Minibinder design against Elongin-B

The target was Elongin-B: TDVFLMIRRHKTTIFTDAKESSTVFELKRIVEGILKRPPDEQRLYKDDQLLDDSKTLGECGFTSQTARPQAPATVGLAFRADDVFETLRIESFSSPPELPDVMKPQDSGSGTNEQAVQ

The starting binder was: RRKEYYAKLIEEALKKGDKEELEKILEAMRKEGLDIEFSFGDEKFIFPGGSSEEALKAFLSVLVEIIEANQ

Predicted complex (target, then binder):
């Protein structure tokens, strides 16, 4: 049975399908082919839960009912740098209507970085 | 070059909100086995070449949400 996924990190999203019976490790191999980072530098998450390489996607809760083509499920992705994994962070795709909250695209770091500060 | 051309077409369709045109562009790229990689706003999107038609539907549905939220 196929499940339909968005693998998301920061502002990057990879859309893919996979078998419900495939493993988390196999999904890391797909990420490796695209983003060029080996599985041992990747962590994959469902919500805030770190996924075990040996589990199938179905065992992690990705099913054809929850990971549908019209509403794919999100797999969070974090990379290791300098022997430390970054904190999982997935930016919203759609601009929320801004930000009546503290979360904002003024982007305490990012927007400023693109202008003057790298 | 063809990837850059298609990426530009995708961006234009997203700006217009033309869902039918977007689907046509994505299906053409899928049939050609091309990876789709483009940026919209500050987001980057990747759809690996050779993916299934159902994976394309997943991709399209998310792009439509981006169009609708970008009001």
């Amino acid at each position: 049975t196929d499940v339909f996924l968005m693998i998301r990190r920061h502002k990057t999203t990879i859309f893919t399908d996979a078998k419900e019976s495939s493993t988390v490790f196999e999904l890391k191999r797909i990420v490796e082919g695209i983003l060029k980072r080996p599985p041992d530098e990747q962590r994959l998450y469902k919500d805030d839960q770190l996924l075990d390489d040996s589990k199938t996607l179905g065992e992690c809760g990705f099913t054809s009912q929850t990971a549908r083509p019209q509403a794919p499920a999100t797999v969070g992705l974090a990379f290791r740098a300098d022997d430390v994994f970054e904190t999982l962070r997935i930016e919203s795709f759609s601009s929320p209507p801004e930000l009546p909250d503290v979360m904002k695209p003024q982007d305490s770091g990012s927007g400023t970085n693109e202008q003057a500060v790298q | 070059r063809r990837k850059e051309y298609y990426a530009k077409l995708i961006e234009e369709a997203l700006k217009k909100g033309d869902k039918e045109e977007l689907e046509k562009i994505l299906e053409a790229m899928r049939k050609e086995g091309l990876d789709i990689e483009f940026s919209f706003g500050d987001e980057k999107f990747i759809f690996p070449g050779g993916s299934s038609e159902e994976a394309l539907k997943a991709f399209l549905s998310v792009l439509v949400e981006i169009i609708e939220a970008n009001q």

Every structure and binding outcome described here was predicted by computation, and none was measured.

The first step was F59L, in summary a predicted improvement. Position 59, in the binder's third helix, rested against the target's F15 both as phenylalanine and as leucine, while the binder's F45 lost its contact with target T13. The smaller, more flexible leucine may have fitted better against the aromatic ring. F59L entered the baseline, the best design so far.

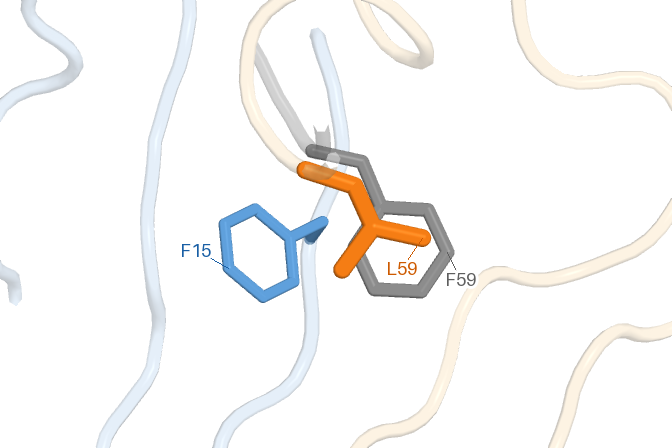
F59L beside target F15, with the old side chain in gray, the new one in orange and the target in blue. Here and below, any dashes link polar atoms that lie close in one sampled model; the description keeps to bonds found in a majority of the models.

P48F+A55I+N70L was likely a wash for predicted binding. In a binder loop, F48 made a backbone hydrogen bond with target F15 and lay against T16, I30 and I34. In the third helix, I55 reached the target's F4, F15, T16 and P72, while L70 made no lasting contact. Losses elsewhere may have offset these gains, since binder F45 left target F15 and binder A58 lost its backbone bond to target P69. The changes were dropped.

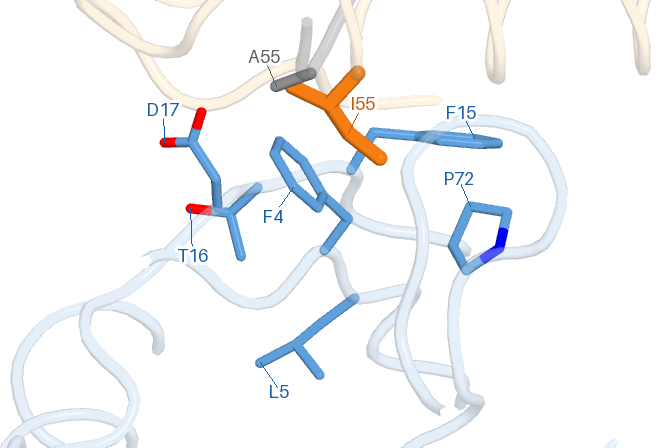
A55I among target F4, F15, T16, D17 and P72.

With D42G+E43Q+A55L, the modelled association seemed to improve. The binder gave up salt bridges from loop position 42 to target K11 and from position 43, in its second strand, to target R8. Q43 instead hydrogen-bonded to the backbone of target S92, and L55 traded target D17 for F15 and T16 while keeping F4. Added nonpolar contact may have outweighed the lost charge pairs, though no change was isolated. All three were carried forward.

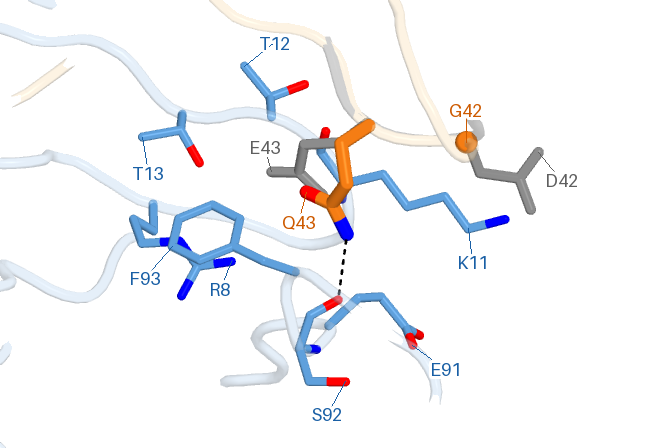
D42G+E43Q near target R8, K11, T13, S92 and F93.

Relative to the baseline, Q43E+P48M was predicted to disfavor complex formation. Binder E43 recovered its salt bridge to target R8 but lost the bond to S92, and binder M48 gained a backbone bond to target F15. The cost of partly burying a charge beside target F93 could explain the result, although the methionine might also have been responsible. Neither change was kept.

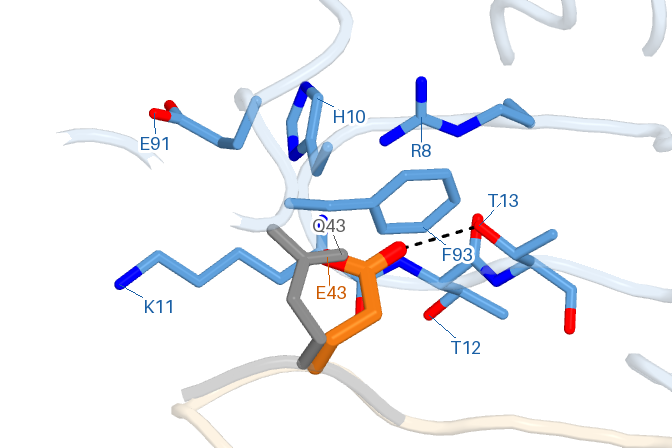
Q43E with target R8, K11, T12, T13 and F93.

As for E54A, computed binding was essentially unaffected. Shortening this third-helix side chain preserved contact with target F4 and lost that with P69, which suggested that the glutamate contributed little overall. The baseline stayed as it was.

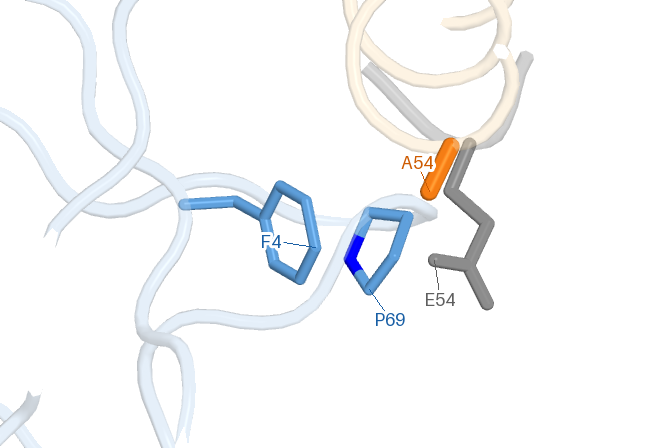
E54A beside target F4 and P69.

The prediction for E54A+L55T amounted to a neutral change. Binder A54 touched target F4 and P69. T55 let go of target F4, stayed against F15 and T16, and hydrogen-bonded to D17. A small polar residue was thus tolerated at 55, perhaps because the new bond made up for reduced packing. The pair was not adopted.

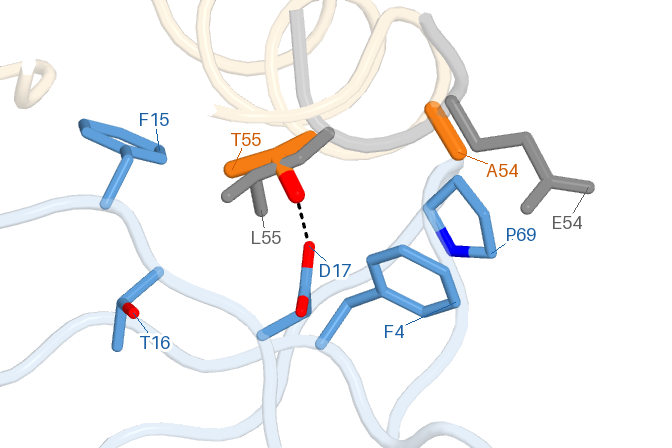
E54A+L55T with target F4, F15, T16, D17 and P69.

I46F+A58I was probably a wash as well, according to the models. On the binder's second strand, F46 kept the backbone bonds to target T13 and F15 and spread beyond I14 and I34 to T12 and L35. In the third helix, I58 added target F4 and P69, but binder L55 lost F4. Broader nonpolar contact brought no evident benefit, and the baseline stood.

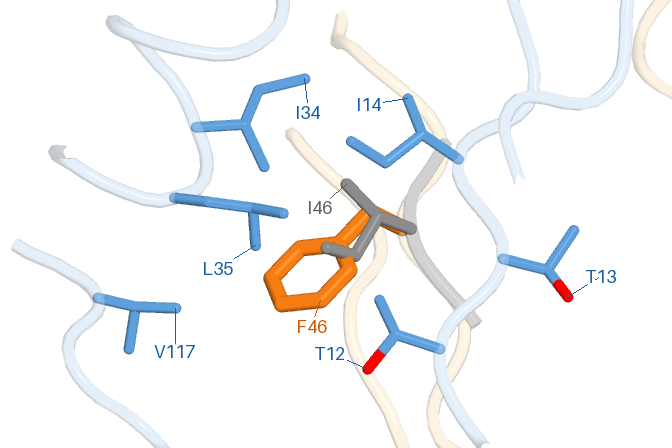
I46F near target T12, I14, I34 and L35, with the old binder overlaid on the new pose.

With E54I+L55R, the predicted association seemed to deteriorate. Binder I54 met the same target residues as the glutamate had. R55 formed a salt bridge with target D17 but no longer covered F15 and T16. An exposed charge pair may have been a poor exchange for leucine's packing, though the isoleucine's share was unknown. Both changes were discarded.

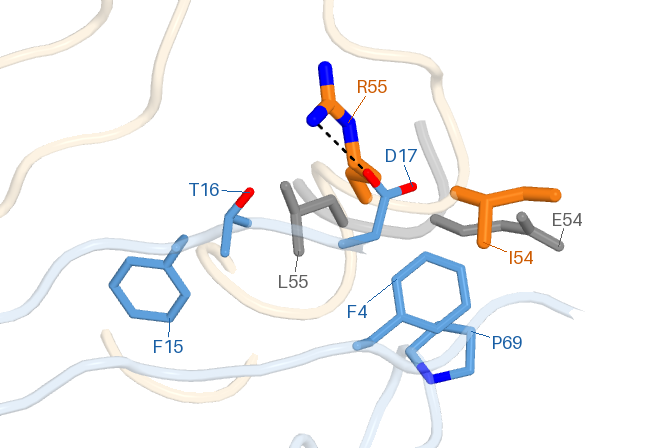
E54I+L55R with target F4, F15, T16, D17 and P69.

Compared with the baseline, G42N+K44T+L55E seemed to disfavor the modelled complex. Binder N42 leaned on target K11, and T44 preserved the second strand's backbone bonds to target K11 and T13. E55 lost target F15 and T16 and, despite bonding to the backbone of D17, put a negative charge near that acidic side chain. Both charges tried at 55 had now accompanied setbacks, suggesting a preference for an uncharged residue. Nothing was retained.

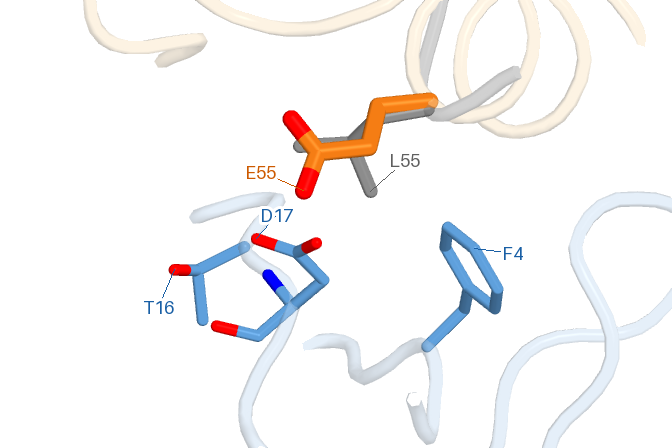
L55E near target F4, T16 and D17, with the old binder overlaid on the new pose.

In the case of K44V+A58S, predicted binding improved. Binder V44 made the same backbone bonds as the lysine, and valine's branched side chain generally suits a strand. S58 stayed against target F15 and P72 and added hydrogen bonds to the backbone of P69, through both its own backbone and its hydroxyl. Either a steadier strand or a better anchored helix could have helped. Both changes joined the baseline.

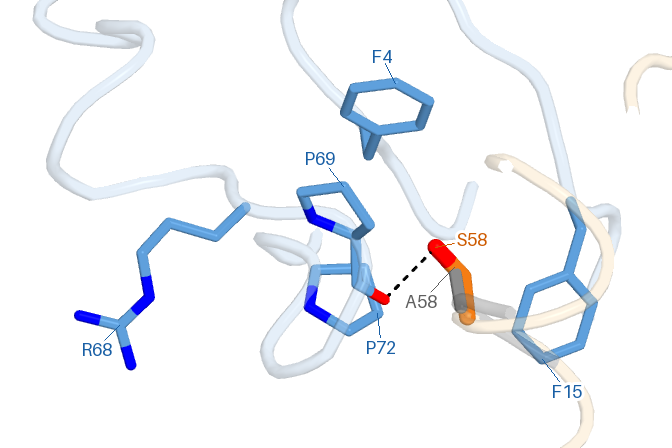
A58S near target F15, P69 and P72, with the old binder overlaid on the new pose.

K3R was, in short, a neutral change in the prediction. This swap in the binder's first helix preserved the positive charge, and neither residue had a persistent contact with the target. It was left out.

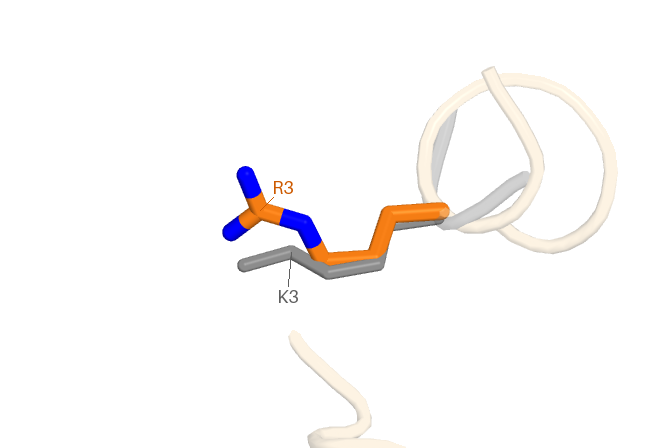
K3R, with the old binder overlaid on the new pose and no target residue near enough to draw.

E23D+I25V was likely a wash in computed binding. Both changes shortened side chains in the binder's second helix while preserving their chemistry, and neither position engaged the target before or after. The baseline was unchanged.

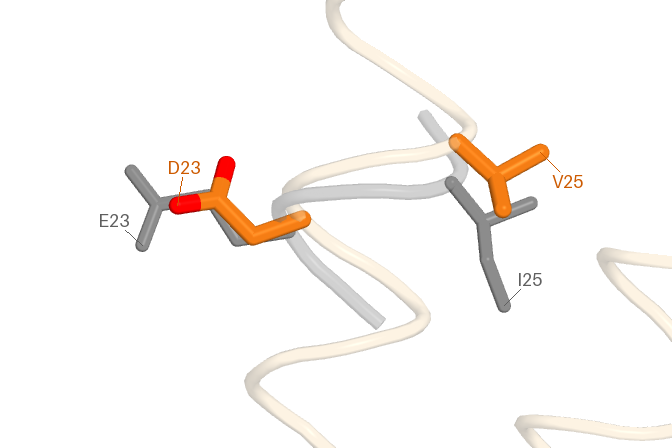
E23D+I25V, with no target residue near enough to draw.

With K57E, the modelled association seemed to hold. The lysine, in the binder's third helix, had only grazed target P69, whereas the glutamate settled against P69 and Q70 and hydrogen-bonded to the latter. Surface hydrogen bonds compete with water, which may be why this one brought no clear gain. The change was not kept.

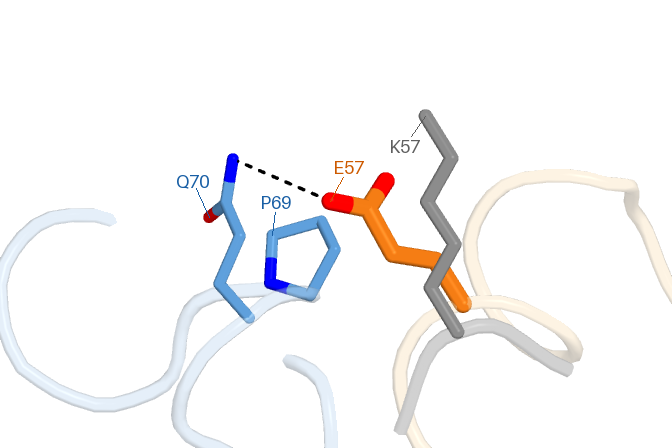
K57E beside target P69 and Q70.

Relative to the baseline, G41Q+I46F+Q71M was computed to disfavor complex formation. In the binder's loop, Q41 merely brushed target S95, and the terminal M71 found no stable partner. F46 again extended to target T12 and L35. Since I46F had earlier been part of a neutral step, the contacts offered no clear cause for the decline. All three were set aside.

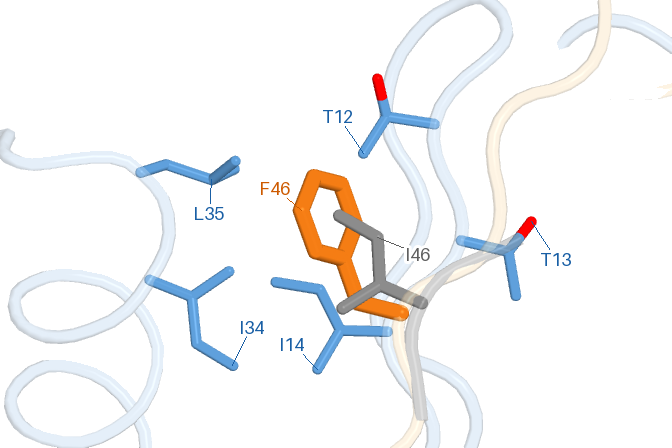
I46F among target T12, T13, I14, I34 and L35.

As for G41L+E54A+K57E, expected binding was about the same. Binder L41 had no regular contact with the target, A54 touched target P69 as well as F4, and E57 only skimmed target P69 and Q70. Binder S61 lost its hydrogen bond to the backbone of target Q70 without an evident net cost. The baseline remained in place.

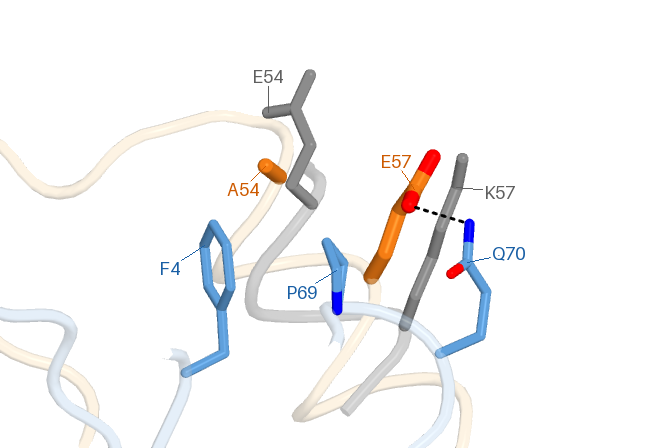
E54A+K57E with target F4, P69 and Q70.

The verdict on E54A+K57E, without the loop change, was a predicted neutral result. Both binder residues made the same contacts as in the preceding step, and the similar outcomes suggested that leucine at 41 had mattered little. The pair was not carried forward.

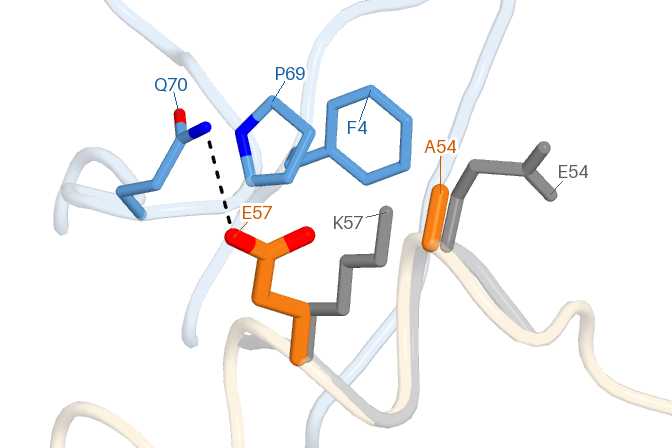
E54A+K57E beside target F4, P69 and Q70.

R30H+E54A was likely an improvement in predicted binding. Position 30, in the binder's second helix, had no sustained target contact with either side chain. A54 again added target P69, while binder L55 lost target D17 and binder S61 lost its bond to target Q70. E54A had been neutral alone and in other combinations, hinting at an indirect role for H30, but R30H was never tried alone and the contacts did not explain the gain. Both entered the baseline.

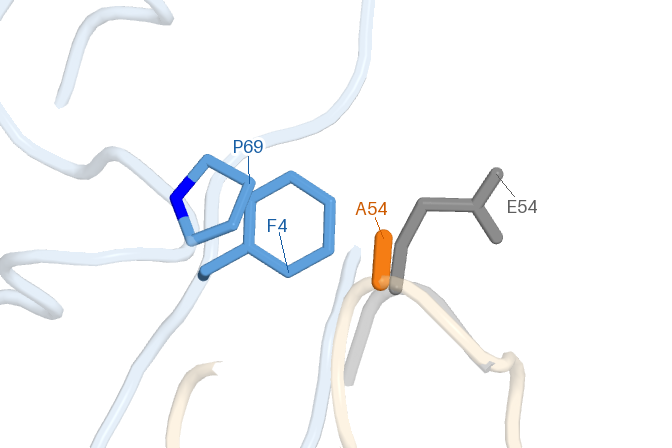
E54A with target F4 and P69.

With E20D+G50S, the computed association seemed to weaken. Neither position 20, in the binder's second helix, nor loop position 50 held a contact with the target. Elsewhere, binder A54 lost target P69, binder F47 met target F15, and the bond from binder S61 to target Q70 returned. These shifts gave no clear explanation, though the loop may have needed glycine's backbone freedom. The changes were dropped.

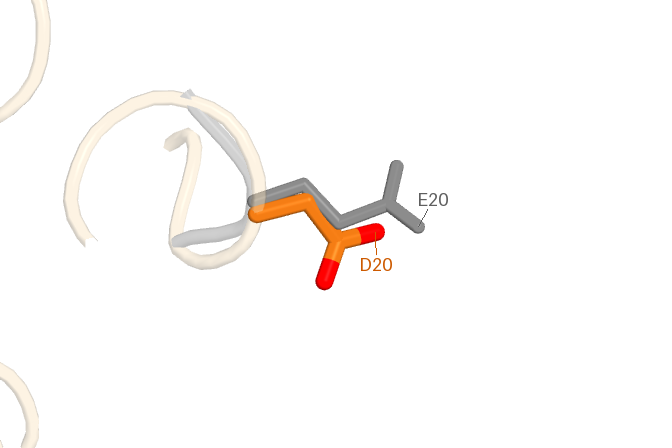
E20D, with the old binder overlaid on the new pose and no target residue near enough to draw.

Against the baseline, I46M+V62F was predicted to disfavor complex formation strongly. Binder M46 retained the strand's backbone bonds and its contacts with target I14 and I34, adding L35. In the third helix, F62 still met target M6 and F15 but lost F93. The ring may have been too bulky for the space that valine had filled, although replacing a strand-favoring isoleucine with flexible methionine could also have hurt. Neither was kept.

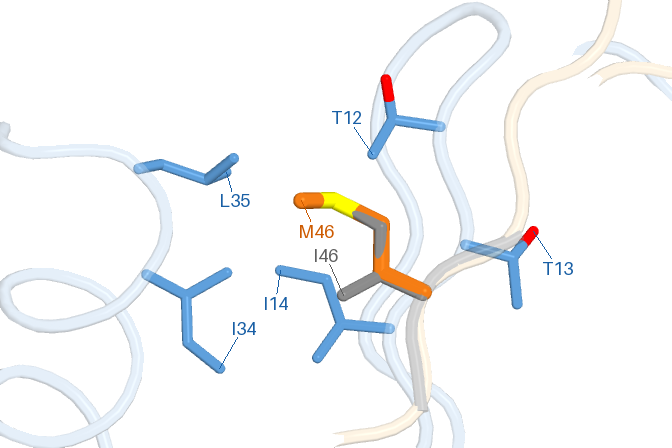
I46M among target T12, T13, I14, I34 and L35.

The best design overall carried R30H+D42G+E43Q+K44V+E54A+A55L+A58S+F59L. It was predicted to bind far better than the starting binder, and its interface was modelled with confidence.

Its sequence was: RRKEYYAKLIEEALKKGDKEELEKILEAMHKEGLDIEFSFGGQVFIFPGGSSEALLKSLLSVLVEIIEANQ

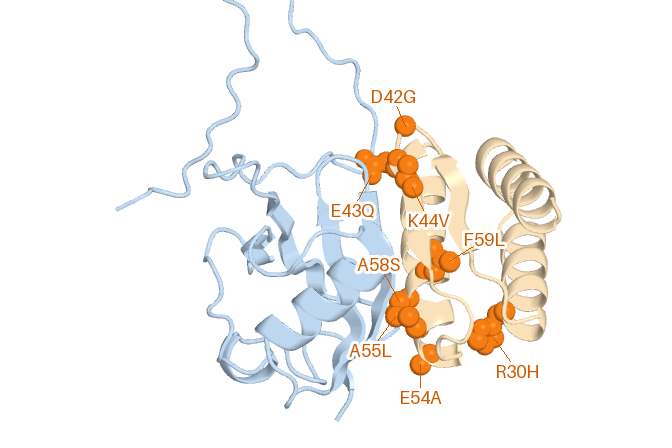
The whole final complex, with the target in pale blue, the binder in pale orange and side chains that differ from the start as orange spheres.

Taken together, the predictions favored a binder that paired a strand with Elongin-B and laid a helix over the nonpolar surface around the target's F15. Binder positions 44 and 46 supplied backbone hydrogen bonds to target K11, T13 and F15. Branched, strand-forming residues suited them, with I46 also covering target I14 and I34. At binder position 43, the favored designs had an uncharged glutamine, which in the final model bonded to the backbone of target E91 and S92 and joined binder F45 and I66 around target F93.

Along the binder's helix, the models favored moderately sized aliphatic side chains: leucine at 55 against target F4, F15 and T16, leucine at 59 against F15, and valine at 62 among M6, F15 and F93. Small residues sufficed near target P69, with alanine at 54 and a hydrogen-bonding serine at 58. Only F59L improved the prediction on its own, so the other preferences were inferred from combined changes. With that caution, the predictions argued against either charge at 55, glutamate at 43 and especially the pairing of an aromatic ring at 62 with methionine at 46. Steps that enlarged binder residues 46, 48 or 58, or added salt bridges to target R8 or D17, never improved predicted binding.